# Side-chain swaps in a minibinder against a YunC family protein

The target is a YunC family protein from Candidatus Methanomethylicales.

Target sequence: MIEISQIENLNAIGIKVSMPGAPPLILIRGTRGALFCGYLNTEVAERLGLAAAIVGGVKNFEEMLEKPVTYSTRKAIELGVKPGMSGRDALNLLI

Starting binder sequence: MKKKKIKLSEEDKPIIAEDLILIIQFMSDQGSPSDEKSIEEGFKFLKSLIENGFSKEDLIKILKIMIKAFEDDPEYAEFFEKLLKKLEES

A model of the two together, with the target as the first chain:
């Protein structure tokens, strides 16, 4: 099942894909980049030149906004997104 | 946290589809993206995207881009190639 939601009246679209027996796929897409759950392959994201930040171990959008970024692609770093930021702070730089 | 369920605009659909395809190679419990379980789960995911209004044609274009992007990593290229084949057959 796929949930598609606008997040906190931001220009940000949350996507959650429920997967029985496994952690859900979660992302929040902003206009300049996106937050991704730990499923994202960082080498792929870098190769494609994406502005992406990983927030791992999340089960819903709230956790994604609360937990720290563990990896930020070069393009996301150019936008000011750094490891250690909360997902919310990172998202605000990507919208 | 506030959230509101929405329907994707036609402009946003290909962007979101690309995001989702980028992460589907890890939907299996197995270590190889090209095993049959991984391909089956990836194809189920693609079908659910279509059921949620994503264009089959856009998904095909995105898979071709992924195959090209991974041409120097055969295991991932094969994963996307097998998904493309299943999608084209459906």
């Amino acid at each position: 099942m796929i949930e598609i939601s606008q997040i906190e009246n931001l220009n940000a679209i949350g996507i959650k894909v429920s997967m029985p027996g496994a952690p859900p796929l979660i992302l929040i897409r902003g206009t300049r980049g996106a937050l991704f759950c730990g499923y994202l392959n960082t080498e792929v994201a870098e190769r494609l030149g994406l502005a992406a930040a990983i927030v791992g171990g999340v089960k819903n959008f709230e956790e994604m906004l609360e937990k720290p970024v563990t990896y930020s692609t070069r393009k996301a770093i150019e936008l000011g997104v750094k490891p250690g930021m909360s997902g919310r702070d990172a998202l605000n730089l990507l919208i | 946290m506030k959230k509101k369920k929405i329907k994707l605009s036609e402009e946003d659909k290909p962007i979101i589809a690309e995001d989702l395809i980028l992460i589907i190679q890890f939907m299996s419990d197995q270590g190889s993206p090209s095993d049959e379980k991984s391909i089956e789960e990836g194809f189920k995911f693609l079908k659910s995207l279509i059921e949620n209004g994503f264009s089959k044609e856009d998904l095909i274009k995105i898979l071709k881009i992924m195959i090209k992007a991974f041409e120097d990593d055969p295991e991932y290229a094969e994963f996307f190639e097998k998904l493309l084949k299943k999608l084209e057959e459906s």

All structures and binding effects described here are computed predictions, not measurements.

## K5P+D12F+L22I

The starting design is the first baseline, the best design so far. Its strand residue K5 touches target E3, while in its first helix D12 meets target I13 and L22 lies against target L40 and L50. Where K5P+D12F+L22I is made, predicted affinity drops steeply.

The variant has no reliable pose, so the cause is uncertain. Proline may distort the strand, and branched isoleucine may fit poorly in leucine's place. The baseline stays.

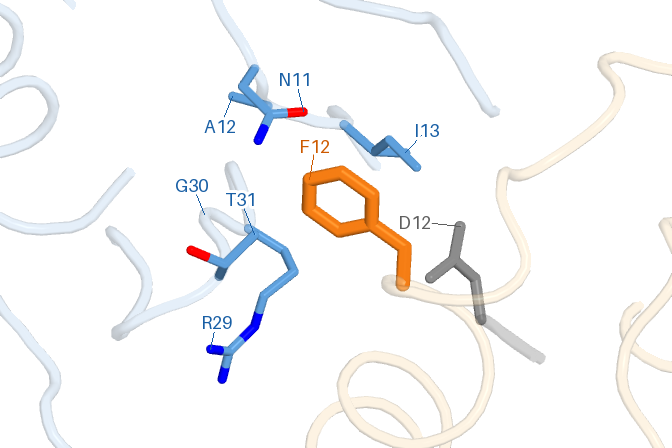
D12F among target N11, A12, I13, R29, G30 and T31, with the old side chain gray, the new one orange and target residues blue. Each close-up shows one of several predicted models, with close polar atoms joined by dashes; a bond that most other predictions lack is treated as absent in the text.

## K2N+K4H+F26D

Binder K2 and K4 form backbone hydrogen bonds with target E8 and Q6, respectively, and binder F26 rests on target Y39 and N41. Relative to the baseline, K2N+K4H+F26D makes the modelled interaction weaker.

No dependable placement emerges, and the swaps are dropped. Aspartate may be too short to cover target Y39, but its effect is not isolated.

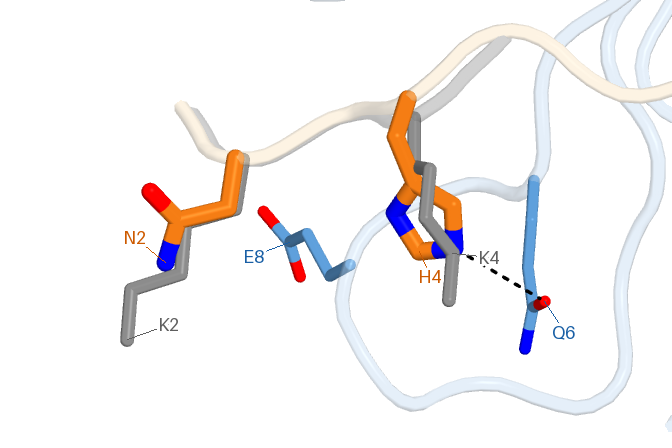
K4H and K2N beside target Q6 and E8.

## I16F+L22V+L49F

Binder I16 contacts target I15 and R29, binder L22 meets target L40 and L50, and binder L49 grazes target I2. The I16F+L22V+L49F variant is predicted to bind less tightly than the baseline.

Its position on the target is unresolved, and it is set aside. Every swap remains hydrophobic, which suggests that size and shape matter, either at the interface or within the binder's fold.

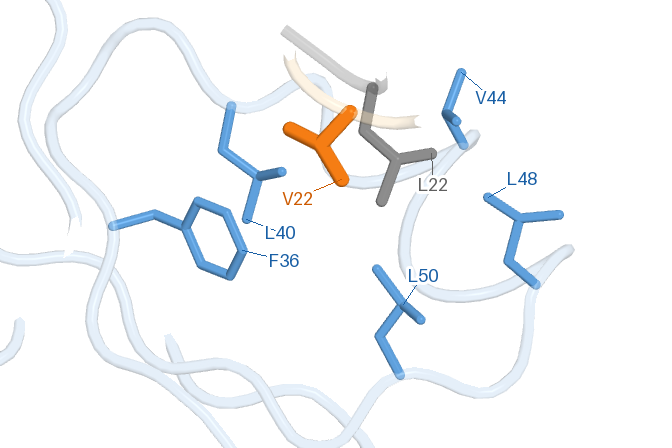
L22V with target F36, L40, V44, L48 and L50.

## I16L+L20I+D72S

Binder I16 and L20 share target I15 and also reach target R29 and L27, respectively. Binder D72 forms a salt bridge with target R47. Adding I16L+L20I+D72S is expected to weaken binding.

The model offers no trustworthy new contacts. Serine removes the charge that pairs with target R47, and altered branching may disturb the helix's fit, so either could contribute. The baseline stands.

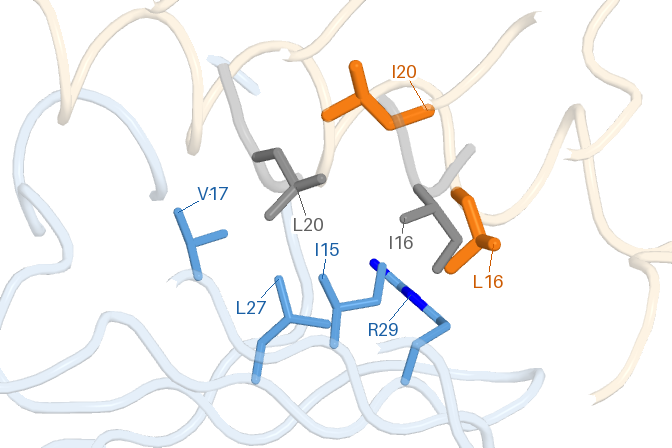
I16L and L20I near target I15, V17, L27 and R29.

## F26K

F26, late in the binder's first helix, lies against target Y39 and N41. Where F26K is made, predicted affinity climbs sharply.

Lysine keeps both neighbors. Elsewhere, binder M1 gains target I7, while binder K5 leaves target E3 and binder Y76 loses its hydrogen bond to target N41. These shifts do not readily explain so large a gain. Plausibly, a long, flexible chain with a charged tip suits this partly polar site better than a phenyl ring. F26K enters the baseline.

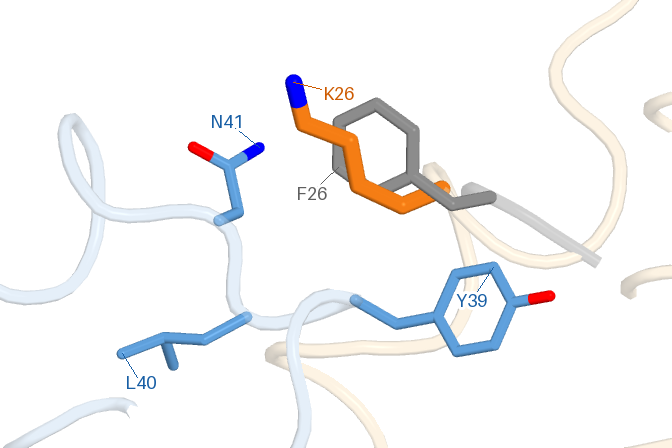
F26K alongside target Y39, L40 and N41.

## I65F

I65, in the binder's third helix, only brushes target L48. Relative to the baseline, I65F makes the computed interaction weaker.

Phenylalanine engages target L48 more fully, but binder L22 loses target F36, L40 and V44. The rigid ring may wedge the surfaces apart, gaining local contact at the expense of the neighboring hydrophobic cluster. The swap is not kept.

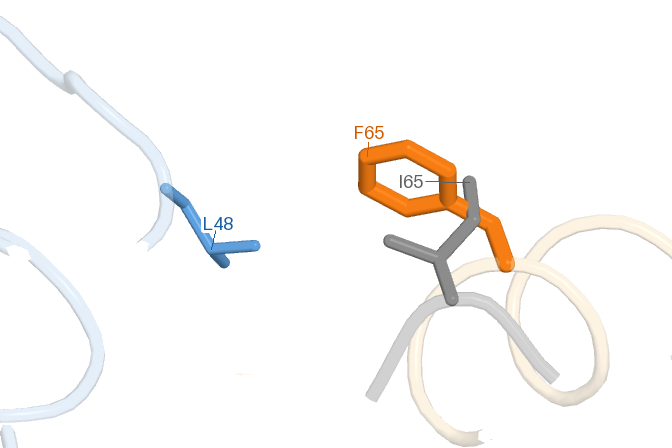
I65F next to target L48.

## I6V

Binder I6, just past the strand, makes a backbone hydrogen bond with target I4 and nestles among target I4, S5, Q6 and I13. The I6V variant is predicted to bind far less tightly than the baseline.

Valine preserves the hydrogen bond but no longer reaches target Q6 or I13. Other contacts shift too, including a new salt bridge from binder D73 to target R47. The shorter side chain probably underfills its site, and isoleucine stays.

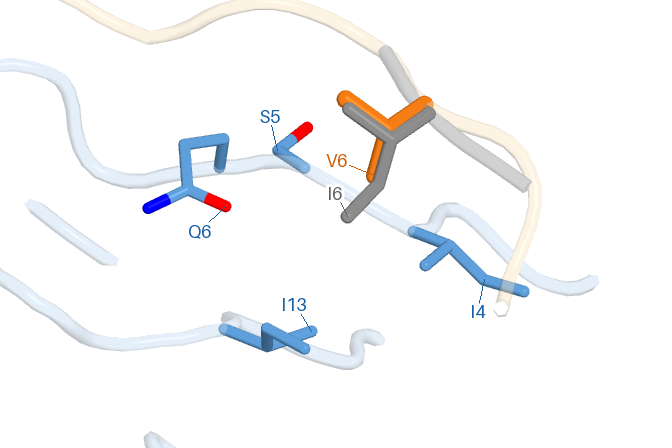
I6V among target I4, S5, Q6 and I13.

## K3M+F45M+N52F

Binder K3 forms a salt bridge with target E3 and touches target S5 and F61. In the binder's second helix, F45 meets target V17 and N52 meets target I2. Adding K3M+F45M+N52F is expected to make binding much weaker.

Binder M3 now contacts target I7, F61 and E62, binder M45 moves to target M19, and binder F52 spans target I2 and I4. The salt bridge disappears, and binder M1 loses target I7, E8 and F61. The new M3 may displace the binder's own M1, though no swap is tested alone. None is retained.

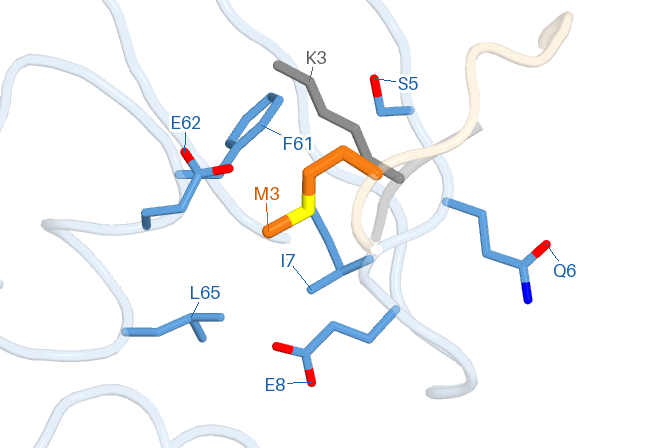
K3M with target S5, Q6, I7, E8, F61, E62 and L65.

## L22Q

In the baseline, binder L22 sits among target F36, L40, V44 and L50 and has a backbone hydrogen bond with target N41. Where L22Q is made, modelled affinity falls sharply.

No convincing pose remains. Burying a polar amide among hydrophobic groups is probably costly. The earlier variants carrying isoleucine or valine here also lack a settled pose, consistent with a need for leucine's shape as well. Leucine stays.

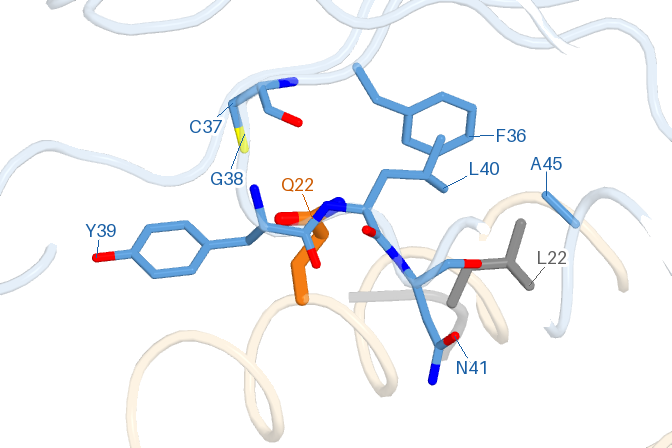
L22Q, laid onto the earlier design's pose, with target F36, C37, G38, Y39, L40, N41 and A45.

## I15E

The binder's I15, in its first helix, leans on target R29. Relative to the baseline, I15E makes the predicted interaction much weaker.

Glutamate forms a salt bridge with that arginine, but binder D12, D19 and L22 lose target I13, L27 and F36, respectively. Target R29 already has a partner in binder D19, so another acid may compete with it and shift the helix off its hydrophobic footing. The swap is discarded.

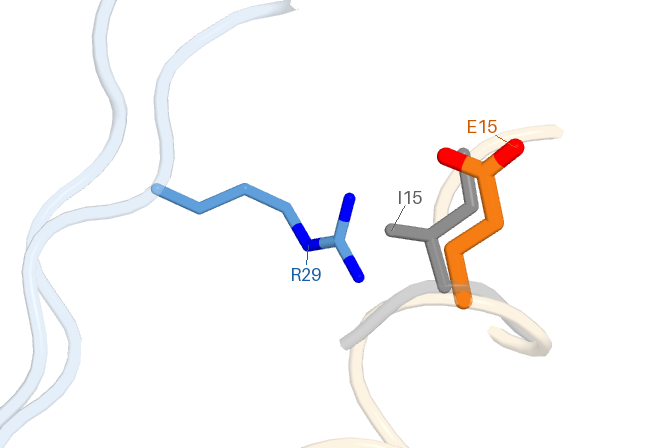
I15E beside target R29.

## D19Y

Binder D19, midway along the same helix, pairs its charge with target R29 and touches target L27 and F36. The D19Y variant is computed to bind far less tightly than the baseline.

Tyrosine contacts target L27, R29, A34 and F36, but the salt bridge is gone and binder D12 leaves target I13. Broader contact apparently cannot replace the charge pairing, and aspartate remains.

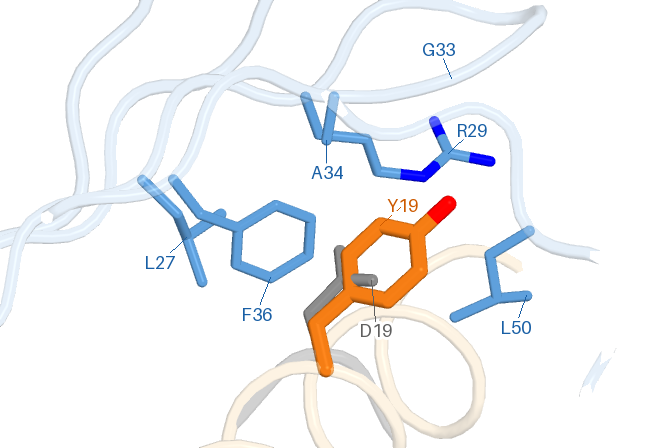
D19Y among target L27, R29, G33, A34, F36 and L50.

## K2I

K2, in the binder's opening loop, bonds to target E8 through the backbone. Adding K2I is expected to weaken binding.

Isoleucine keeps the bond and also rests against target E8, while binder M1 loses that residue and binder K3 loses target S5. A branched hydrophobic group may sit awkwardly beside the acid and nudge its neighbors out of place. The baseline is unchanged.

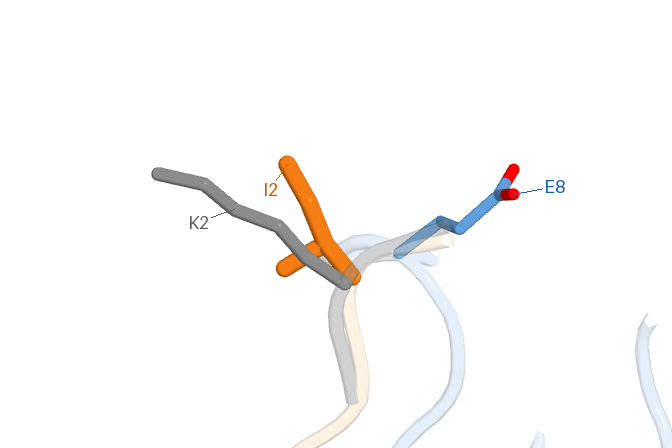
K2I next to target E8.

## K4P

K4, in the binder's strand, pairs backbone to backbone with target Q6. Where K4P is made, predicted affinity plunges.

Proline only skims target S5 and Q6, and the hydrogen bond is lost. So are the backbone bond from binder K2 to target E8 and the salt bridge from binder K3 to target E3. With no amide hydrogen and a constrained backbone, proline probably breaks the strand pairing. It is not carried forward.

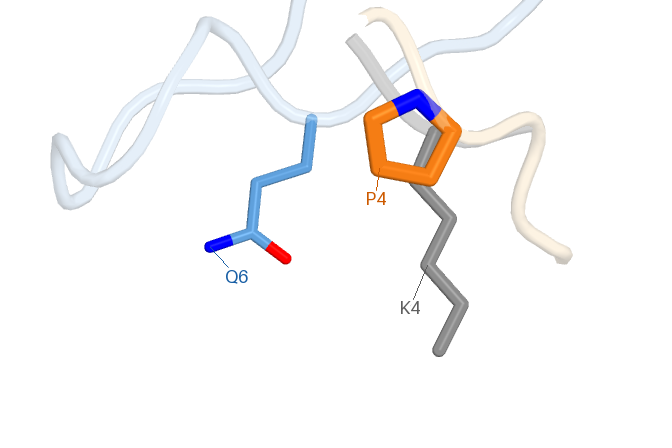
K4P opposite target Q6.

## K2N+I65K+D73K

Binder K2 bonds to the backbone of target E8, binder I65 lightly touches target L48, and the binder's loop residue D73 has no steady partner. The K2N+I65K+D73K variant is predicted to bind more tightly than the baseline.

Binder N2 keeps the backbone bond and adds contact with target E8, while binder K65 settles against target L48, perhaps adapting more easily than phenylalanine. However, binder K73 brings a like charge near target R47, and binder M27 loses target M19. The gain cannot be assigned to one swap, and all three join the baseline.

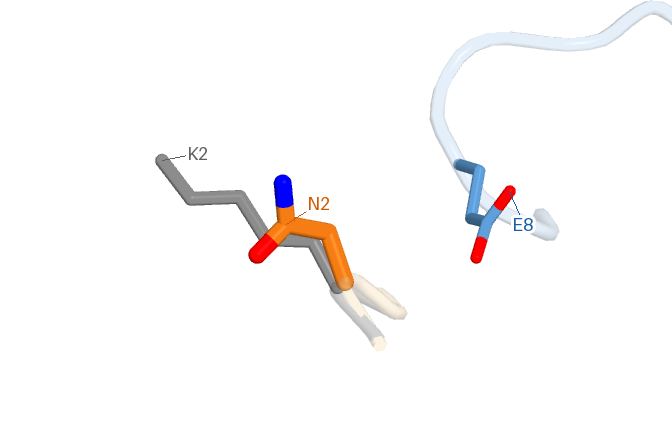
K2N beside target E8.

## D12E+L20F+F80I

Binder D12 touches target I13, binder L20 meets target L27, and F80, in the binder's fourth helix, rests on target V44. Adding D12E+L20F+F80I is expected to make binding much weaker.

Binder E12 retains target I13, but binder F20 trades target L27 for target I15 and V17. Binder I80 has no lasting contact, and binder M27 loses target L25. Crowding at position 20 or a gap at position 80 could be responsible. The baseline holds.

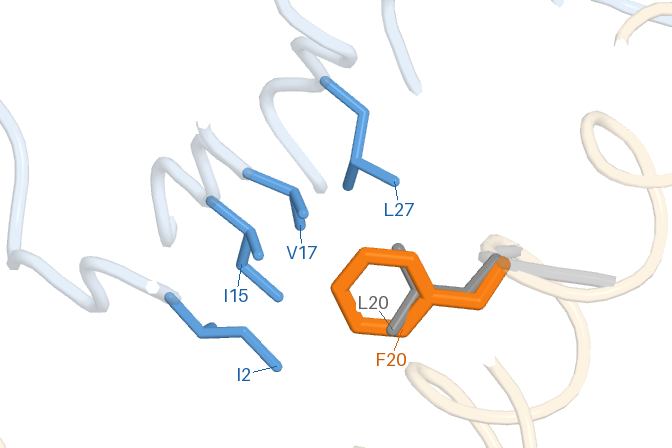
L20F with target I2, I15, V17 and L27.

## D12Q+D35P+F70M

Binder D12 contacts target I13, while D35, in the binder's second helix, has no steady target contact. F70, in its third, covers target E43, V44 and R47. Where D12Q+D35P+F70M is made, computed affinity climbs.

Binder Q12 and M70 keep the same partners, and P35 stays off the interface. Binder K26 gains a hydrogen bond to the backbone of target L40, and binder M27 and A69 gain contact with target M19 and L48. Binder M1, K26 and F45 lose target E8, N41 and V17, respectively. A subtle reseating may explain the gain, with no swap singled out. This variant becomes the baseline.

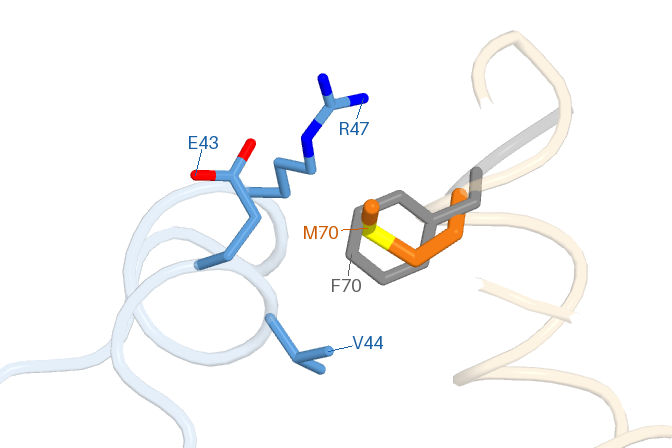
F70M against target E43, V44 and R47.

## M70F

Binder M70 lies across target E43, V44 and R47, and M70F restores the original ring. Relative to the baseline, the swap makes the predicted interaction neither appreciably stronger nor weaker.

Phenylalanine meets the same residues, and binder M1 regains target E8. The site appears to accept either side chain, so the preceding gain more likely comes from D12Q, D35P or both. The baseline keeps methionine.

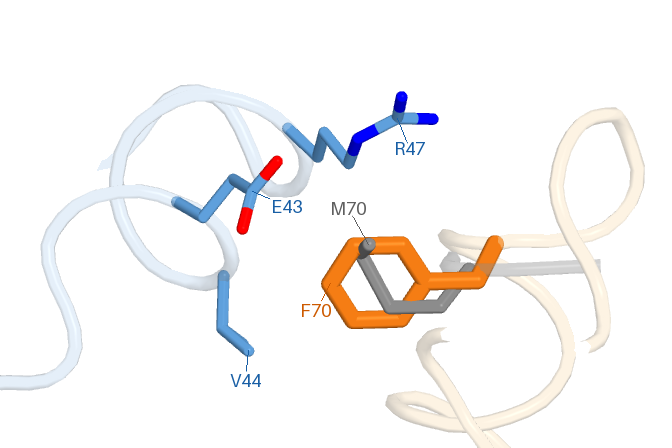
M70F with target E43, V44 and R47.

## K4N+I23L+Q30H

Binder K4 pairs with the backbone of target Q6, binder I23 contacts target L25, F36 and Y39, and the binder's loop residue Q30 grazes target Y39. The K4N+I23L+Q30H variant is modelled to bind about as tightly as the baseline.

Binder N4 preserves the backbone bond, binder L23 adds target C37 and L40, and binder H30 and M27 engage target Y39. Meanwhile, binder N2 loses its backbone bond to target E8, and binder K3 loses target E3 and S5. Gains and losses may cancel, and the swaps are not adopted.

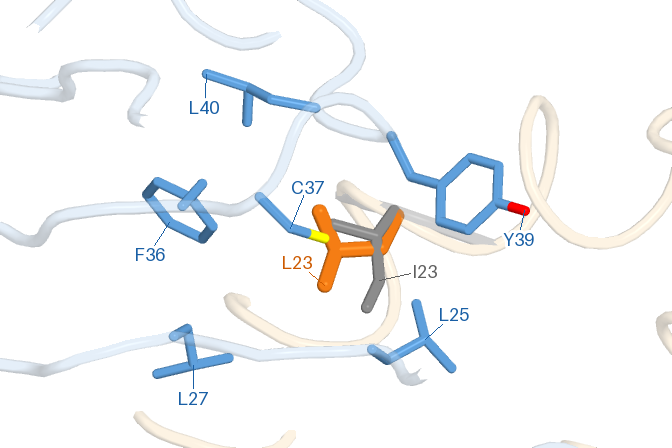
I23L among target L25, L27, F36, C37, Y39 and L40.

## K2N+D12Q+F26K+D35P+I65K+F70M+D73K

The best design overall carries these seven swaps. It is predicted to bind far more tightly than the starting design, with a confidently modelled interface.

Final binder sequence: MNKKKIKLSEEQKPIIAEDLILIIQKMSDQGSPSPEKSIEEGFKFLKSLIENGFSKEDLIKILKKMIKAMEDKPEYAEFFEKLLKKLEES

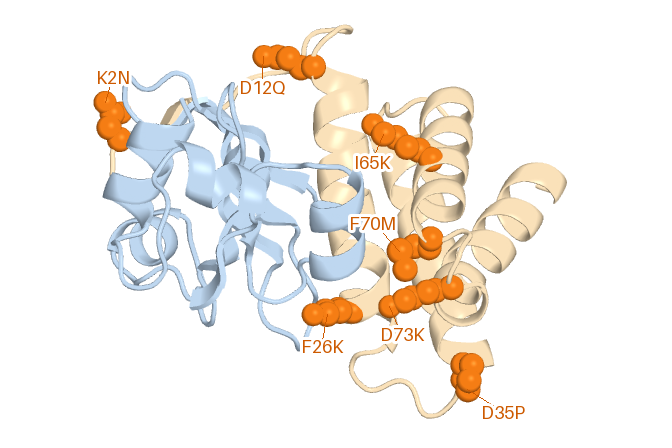
The whole final complex, with the target pale blue, the binder pale orange and side chains that differ from the start as orange spheres.

## What this target wants from a binder

The predictions favor a binder strand whose backbone at positions 2, 4 and 6 pairs with target E8, Q6 and I4. Isoleucine is preferred to the shorter valine at binder position 6, and lysine at position 3 supplies a partner for target E3.

Along the binder's first helix, they favor hydrophobic I15 and acidic D19 against target R29, and leucine at position 22 within the cluster of target F36, L40, V44 and L50. Lysine at binder position 26, beside target Y39, gives the clearest predicted gain from a single swap. Binder position 70 accepts methionine or phenylalanine, and position 23 appears to accept leucine or isoleucine. Binder N2, Q12, P35, K65 and K73 are supported only in combination.

The predictions disfavor proline in the binder's strand, isoleucine at position 2, an extra acid at 15, a polar amide at 22, and aromatic rings at 19 or 65. A new local contact tends to bring no predicted benefit when it costs the first helix its established fit.